The target was an Asp23/Gls24 family envelope stress response protein from Bacillaceae.

Target sequence: MKTVTRFRKLSATQATLLTIVMMCLKDLNEIVIDDCEVHVAIVEDCRCTITASVVIKWGVPIISLCEQLQKHITEEIEAMTPFTVDKVHVVVKHLAM

Starting minibinder sequence: SISKAEALQIIRRTLAEHPGPGDYEELEASFDDPDYLAVVEFEDEEGRDFDVYVYMEDGKLILEVDIIAPDPNAIQVKIEVPQ

A model of the two together, with the target as the first chain:
């Protein structure tokens, strides 16, 4: 079993995809970037699933913002990498005052 | 332990303070699920269904909004209700 080798390769690829997702999060002033957590799962050959656990500022249009974020992440990953995004889950874990 | 009226008041107050799904219409409330203090179904002005759950997690009162859509891209919003 080559679990260690596969983990390190996935971590390097995950780091690239993570960087793109973090760029997308930084584009939105309504997101408290320092408190966000992002998980990238490589499903198969050049396919990924993104889960973004975010903190959003109080008083913003939350659902619309999350939908914009989902679209932006998908578009940027597919534009900048050979990856296809299967889905982007957004979890707003709390709101910041 | 909170009453049905208290749970509904918490949901309405919290949604009014957070411009979440926009304008909405309350459809149905349920208090029969033992995992939740309340479950309330809403429809926003665009016709999207969303569910609001009120429950206790780690001693905190949580209001969770889940968007029910045919799209595989899920949105979940957790709001800690001040006590």

All structures and outcomes described here came from computational predictions, not from measurements.

## Variant 1: position 79

Binder isoleucine 79 was changed to valine. Predicted binding trailed that of the starting design, which remained the reference for the next comparison. Ile79, in strand 4, had only grazed target Leu95, yet the shorter valine left the binder without a reliable placement. So marginal a contact did not readily explain the loss.

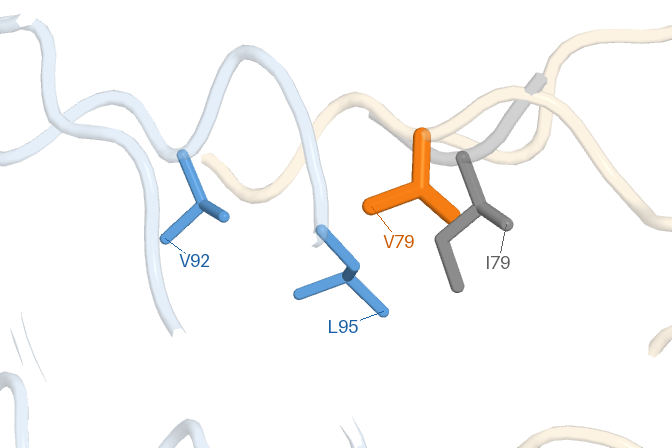
Isoleucine 79 to valine near target Val92 and Leu95, with the old side chain gray, the new one orange and target residues blue. The close-ups each come from a single predicted structure, whose polar contacts are dashed; the text counts only contacts that most of the models share.

## Variant 2: positions 21 and 77

Two binder swaps were combined, proline 21 to glutamate and valine 77 to tyrosine. The predicted effect on binding was negative. Pro21, in a loop, had lightly brushed target Ile63, while Val77 in strand 4 had rested against target Ile62 and Val92. No dependable complex emerged. Either a charge or a bulky ring may have disturbed this nonpolar surface.

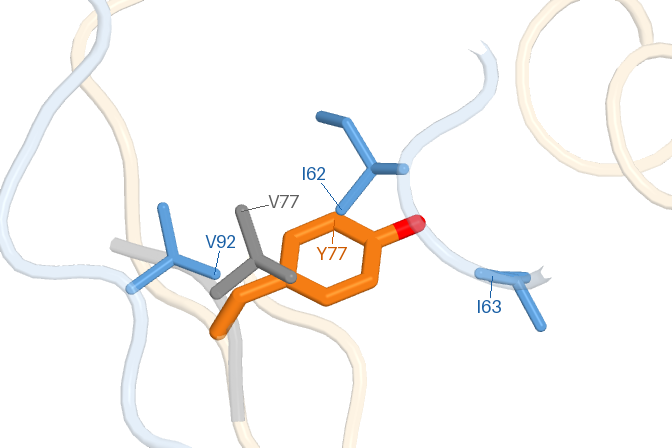
Valine 77 to tyrosine, with target Ile62, Ile63 and Val92.

## Variant 3: positions 20 and 79

Binder glycine 20 was changed to proline, and isoleucine 79 to lysine. Computed binding strength fell. The original residues had made only glancing contacts, loop residue Gly20 with target Ile63 and Ile79 with target Leu95, and the variant could not be positioned with confidence. Loop stiffening and added charge were both plausible causes.

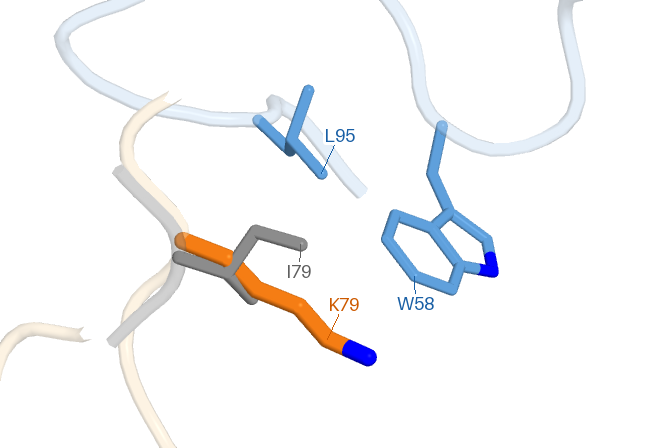
Isoleucine 79 to lysine, with target Trp58 and Leu95.

## Variant 4: position 73

Binder asparagine 73 was changed to isoleucine. Modelled binding fell short of the reference. Asn73, in strand 4, had formed a hydrogen bond to the backbone of target Val88. An isoleucine side chain cannot make that bond, which may explain why the variant had no well-defined binding mode.

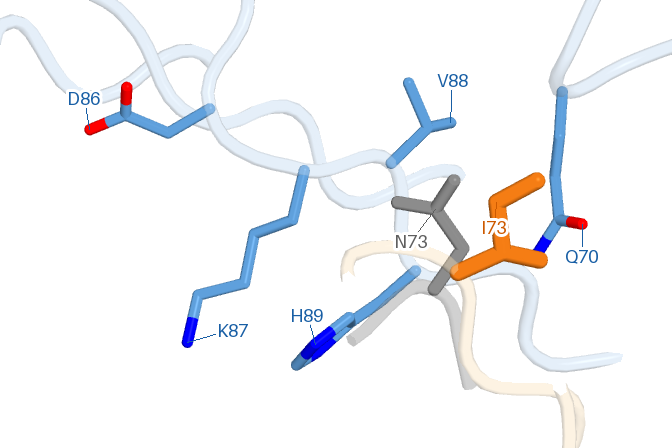
Asparagine 73 to isoleucine, laid onto the earlier design's pose, with target Gln70, Lys87, Val88 and His89.

## Variant 5: position 19

Binder proline 19, in helix 1, was changed to phenylalanine. The predicted outlook for binding was strongly positive, and this variant became the reference. Proline had lain against target Val60 and Pro61, whereas phenylalanine engaged Ile62 and Ile63 on the target helix, probably because its broad ring suited those hydrophobic side chains. Binder Phe50 and Pro72 also gained contacts with target Ile63 and Lys87, respectively, while binder Ile75 lost its contact with target Gln70.

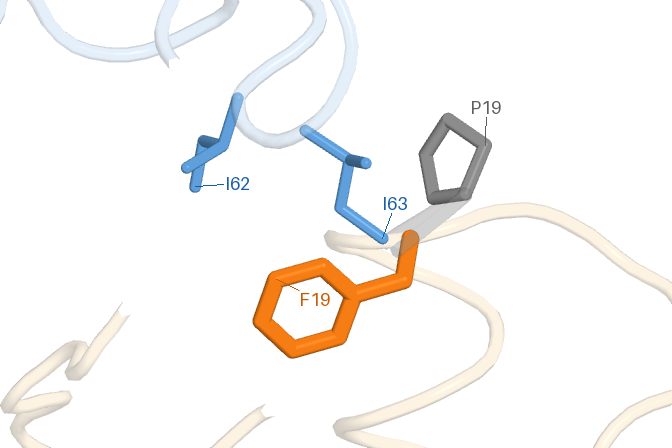
Proline 19 to phenylalanine beside target Ile62 and Ile63, with the old binder laid onto the new pose.

## Variant 6: position 73

Binder asparagine 73 was changed to leucine. Expected binding strength declined. Asparagine had contacted target Gln70 and hydrogen-bonded to the Val88 backbone, but leucine lay against target Glu67 instead. The salt bridge from binder Arg48 to that glutamate disappeared, as did the contact between binder Pro72 and target Lys87. Together with the isoleucine result, this suggested that the polar amide helped to position strand 4.

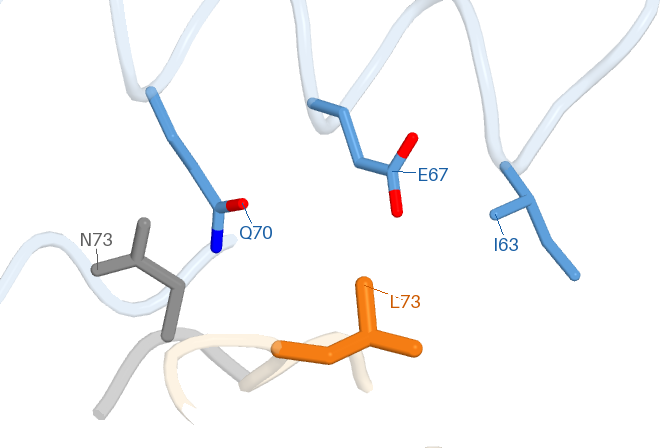
Asparagine 73 to leucine beside target Ile63, Glu67 and Gln70, with the old binder laid onto the new pose.

## Variant 7: position 48

Binder arginine 48, in strand 2, was changed to tryptophan. Predicted binding lagged far behind the reference. Arginine had packed against target Ile63 and formed a salt bridge with target Glu67. Tryptophan touched both but offered no complementary charge. Placing a rigid, bulky ring beside the acidic group may have compounded the loss of the ion pair.

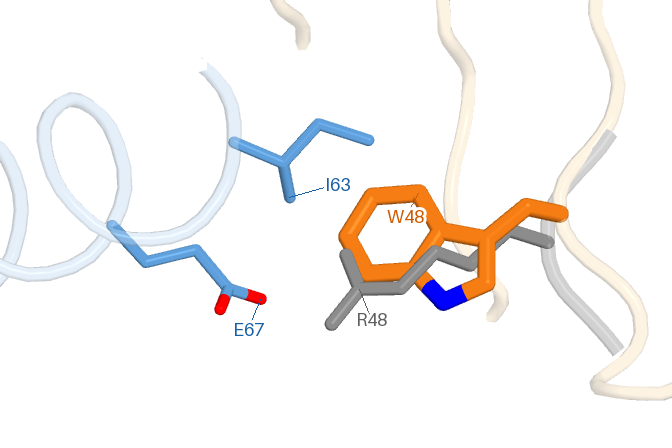
Arginine 48 to tryptophan, with target Ile63 and Glu67.

## Variant 8: positions 50 and 75

Binder phenylalanine 50 was changed to valine, and isoleucine 75 to arginine. The computed effect on binding was strongly negative. Phe50 in strand 2 and Ile75 in strand 4 had both covered target Ile63, with Ile75 also reaching target Cys66. The variant yielded no credible docked arrangement. Lost hydrophobic bulk, a charge on a nonpolar patch, or both could have been responsible.

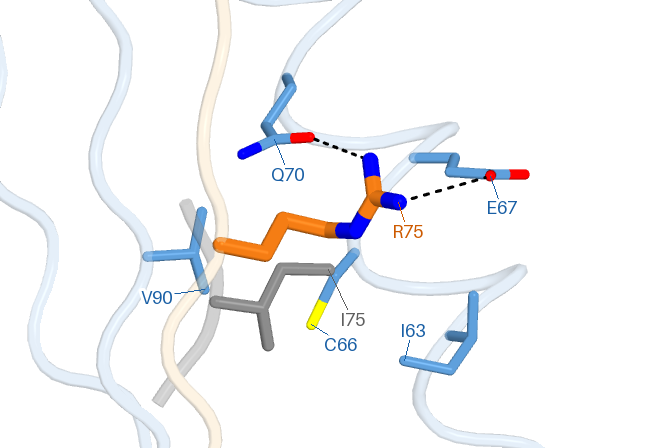
Isoleucine 75 to arginine, with target Ile63, Cys66, Glu67, Gln70 and Val90.

## Variant 9: position 18

Binder histidine 18, in helix 1, was changed to asparagine. Predicted binding strength held steady, and the reference was kept. Histidine had packed against target Trp58 and Leu95, whereas the smaller asparagine only skimmed these and Ile62. Binder Val77 also lost contact with target Ile62. The packing of the histidine ring thus appeared dispensable.

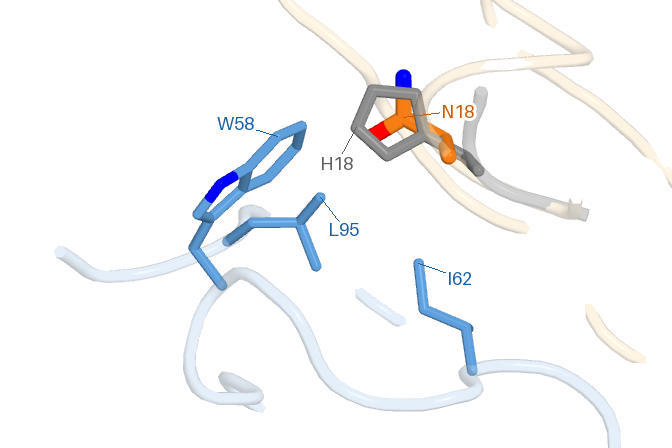
Histidine 18 to asparagine, with target Trp58, Ile62 and Leu95.

## Variant 10: position 74

Binder alanine 74, in strand 4, was changed to phenylalanine. Modelled binding resembled that of the reference, and the swap was not retained. Both residues used their backbone to hydrogen-bond with target Gln70 and Val90. The ring added packing against target His89 without evident benefit, suggesting that this position worked mainly through its main chain.

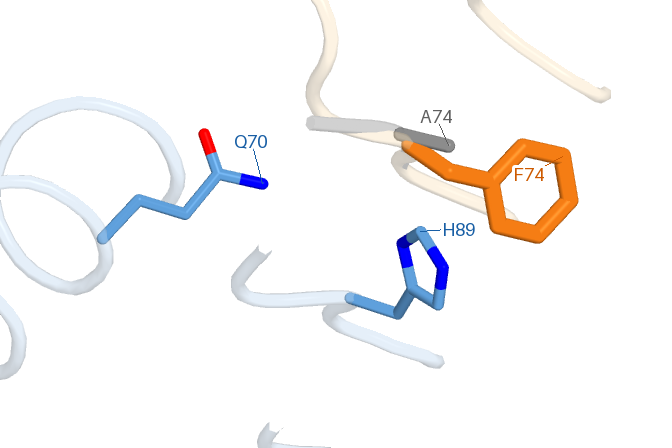
Alanine 74 to phenylalanine, with target Gln70 and His89.

## Variant 11: position 14

Binder threonine 14, in helix 1, was changed to alanine. The predicted outlook for binding was neutral, and threonine stayed. Neither residue touched the target consistently. Elsewhere, binder Asn73 and Ala74 gained packing against target Val88 and His89, while binder Arg48 lost its salt bridge and binder Pro72 its contact with target Lys87. Loss of that bridge alone therefore might not explain the large penalty for tryptophan at position 48.

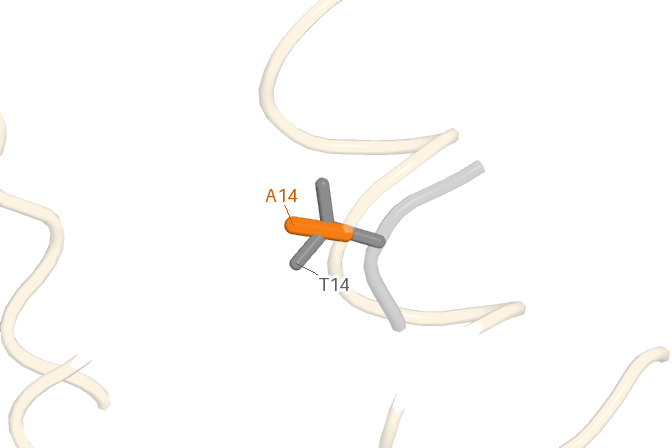
Threonine 14 to alanine, with no target residue near enough to be drawn.

## Variant 12: position 19

Binder phenylalanine 19 was changed to valine. Computed binding weakened. Valine reached target Ile63 but not Ile62, probably being too small to cover both, and binder Pro72 parted from target Lys87. A new backbone hydrogen bond between binder His18 and target Ile62 did not compensate, nor did packing of binder Ala74 and Ile79 against target His89 and Leu95.

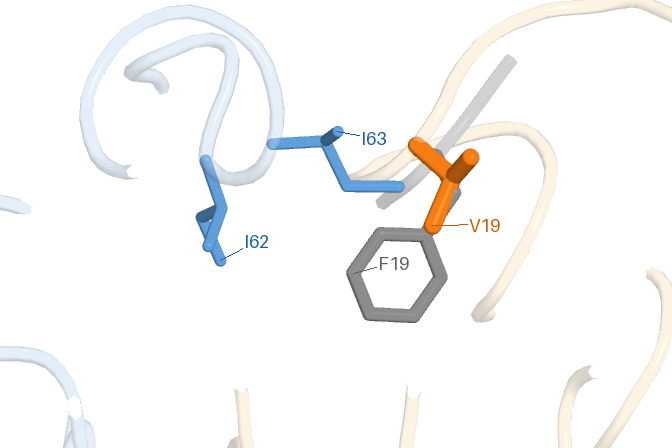
Phenylalanine 19 to valine, with target Ile62 and Ile63.

## Variant 13: position 74

Binder alanine 74 was changed to leucine. Predicted binding was comparable to the reference, so alanine remained. Like phenylalanine, leucine preserved the backbone hydrogen bonds to target Gln70 and Val90 and added contact with target His89. This reinforced the inference that extra hydrophobic bulk here was tolerated but contributed little.

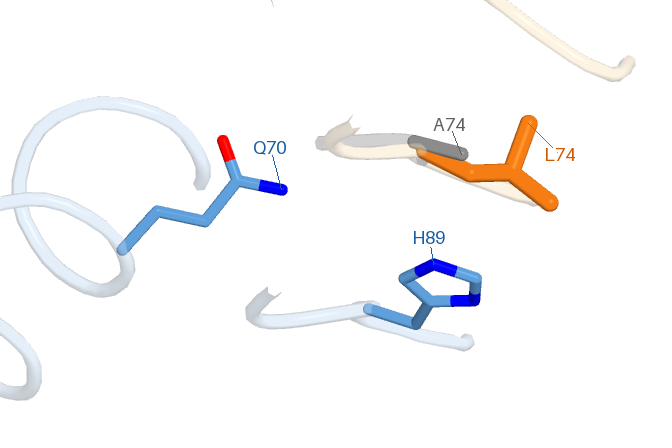
Alanine 74 to leucine, with target Gln70 and His89.

## Variant 14: position 77

Binder valine 77 was changed to leucine. The expected effect on binding was unfavorable. Leucine kept the contact with target Val92 but lost that with Ile62. Although binder Ala74 gained packing against target His89, binder Lys78 lost its backbone hydrogen bond to target Val92. Compact, beta-branched valine may have allowed closer pairing of the binder and target strands.

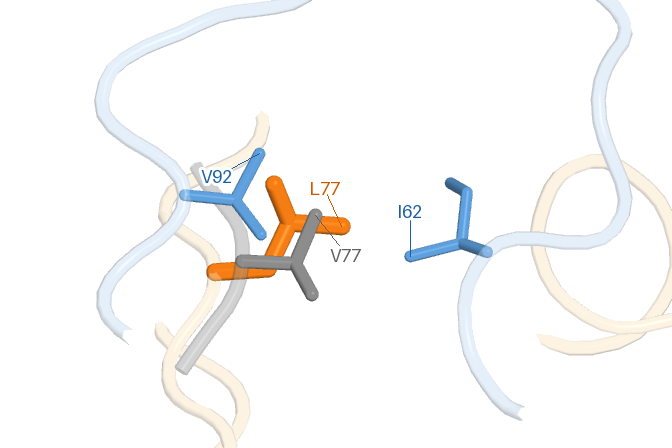
Valine 77 to leucine, with target Ile62 and Val92.

## Variant 15: position 19

Binder phenylalanine 19 was changed to leucine. Modelled binding strength decreased. Leucine still touched target Ile62 and Ile63, but perhaps covered them less fully than the flat aromatic ring. Binder Pro72 and Val77 lost their respective contacts with target Lys87 and Ile62, while the backbone of binder Ala74 gained a hydrogen bond to target His89.

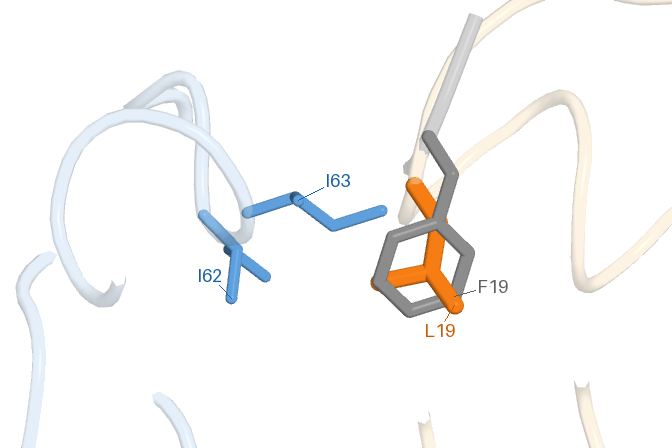
Phenylalanine 19 to leucine, with target Ile62 and Ile63.

## Variant 16: position 19

Binder phenylalanine 19 was changed to glutamine. Predicted binding fell far below that of the reference. Glutamine hydrogen-bonded to the backbone of target Ile62 and Ile63 but packed only against Ile63. Binder His18 gained packing and a backbone bond with target Ile62, and binder Ala74 met target His89, while binder Pro72 and Gln76 lost packing against target Lys87 and Val91. The added hydrogen bonds apparently could not replace hydrophobic coverage.

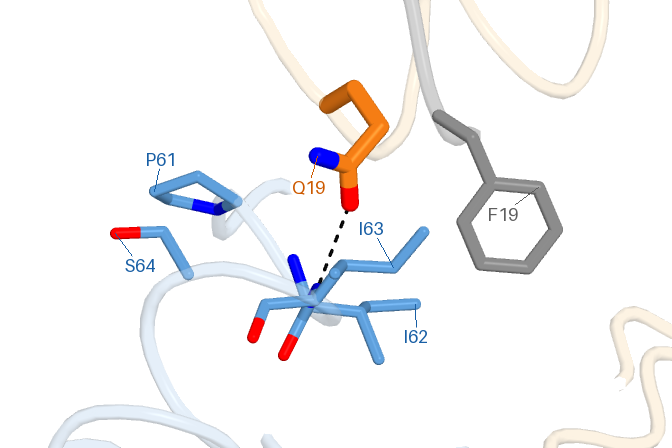
Phenylalanine 19 to glutamine, with target Pro61, Ile62, Ile63 and Ser64.

## Variant 17: position 78

Binder lysine 78, in strand 4, was changed to phenylalanine. The computed outlook for binding was positive, and this variant became the reference. Lysine had contributed only a backbone hydrogen bond with target Val92. Phenylalanine kept it and added packing against target Val91 and Lys93. The ring probably suited the valine and the aliphatic stem of Lys93, and removing a like charge may also have helped.

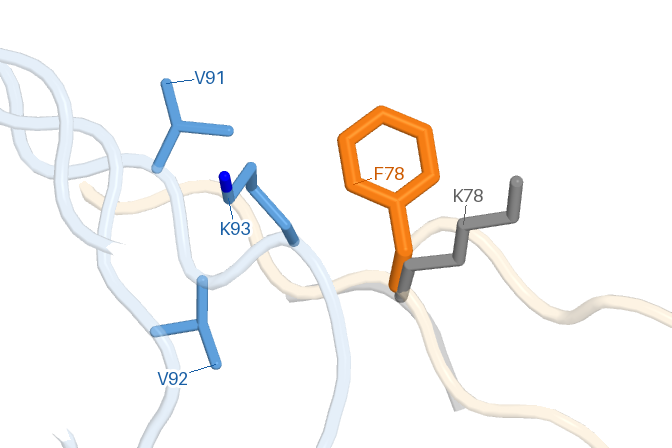
Lysine 78 to phenylalanine, with target Val91, Val92 and Lys93.

## Variant 18: positions 50 and 72

Binder phenylalanine 50 was changed to tryptophan, and proline 72 to glycine. Predicted binding strength grew, and both swaps entered the reference. Trp50 maintained packing against target Ile63, which binder Arg48 no longer touched. Gly72 in strand 4, like proline before it, only grazed target Lys87. No new contact explained the gain, which could have reflected the larger ring, a freer backbone or both.

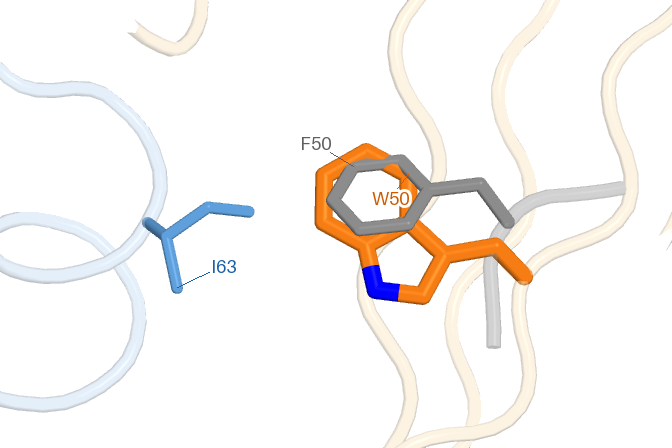
Phenylalanine 50 to tryptophan, with target Ile63.

## Variant 19: position 75

Binder isoleucine 75 was changed to leucine. Modelled binding was similar to the reference, and the swap was not carried forward. Leucine preserved contacts with target Ile63 and Cys66 and added Val90. Binder Asn73 gained packing against target Val88, and binder Gln76 a hydrogen bond to target His89. The site seemed to accept either aliphatic isomer about equally.

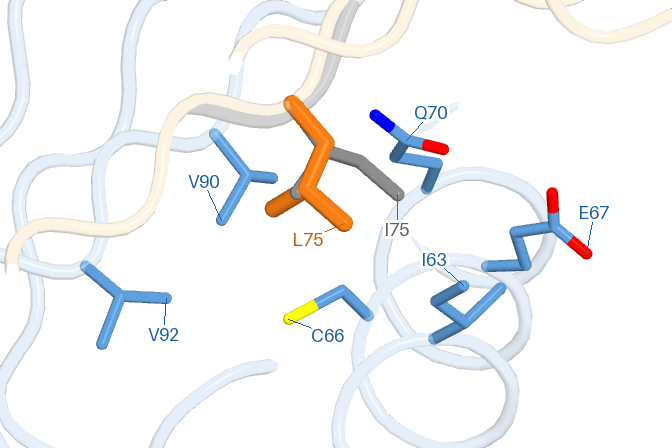
Isoleucine 75 to leucine, with target residues including Ile63, Cys66 and Val90.

## Final design and target preferences

The best design was variant 18, which carried proline 19 to phenylalanine, phenylalanine 50 to tryptophan, proline 72 to glycine and lysine 78 to phenylalanine. Its interface was modelled with confidence, and its predicted binding far surpassed that of the starting design.

Final sequence: SISKAEALQIIRRTLAEHFGPGDYEELEASFDDPDYLAVVEFEDEEGRDWDVYVYMEDGKLILEVDIIAPDGNAIQVFIEVPQ

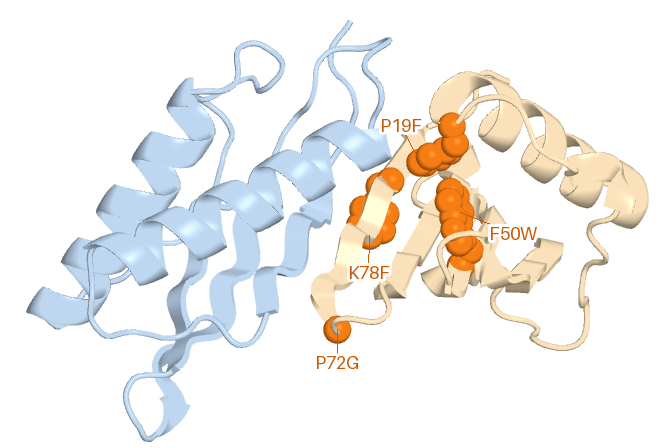
The final complex, with the target pale blue, the binder pale orange and side chains that differ from the start as orange spheres.

The predictions favored hydrophobic coverage of the target helix at Ile62, Ile63 and Cys66, supplied by binder Phe19, Trp50, Ile67, Ile75 and Val77. At binder position 19, phenylalanine outranked leucine and valine, and far outranked proline and glutamine. Position 75 accepted isoleucine or leucine, whereas position 77 preferred valine to leucine. A large aromatic at 50, glycine at 72 and avoidance of charge at 75 were supported only by paired swaps. Beside this patch, facing target Glu67, arginine at binder position 48 was much preferred to tryptophan.

The predictions also favored intact backbone pairing of binder residues 74, 76 and 78 with target Val90 and Val92. Along this binder strand, they favored asparagine over aliphatic residues at 73, isoleucine over valine at 79, and an aromatic ring at 78 against target Val91 and Lys93. The swaps at binder positions 14, 18 and 74 made little difference. By these predictions, the changes to avoid were those that reduced coverage of the target helix, put polar groups on its hydrophobic patch or loosened the paired strands.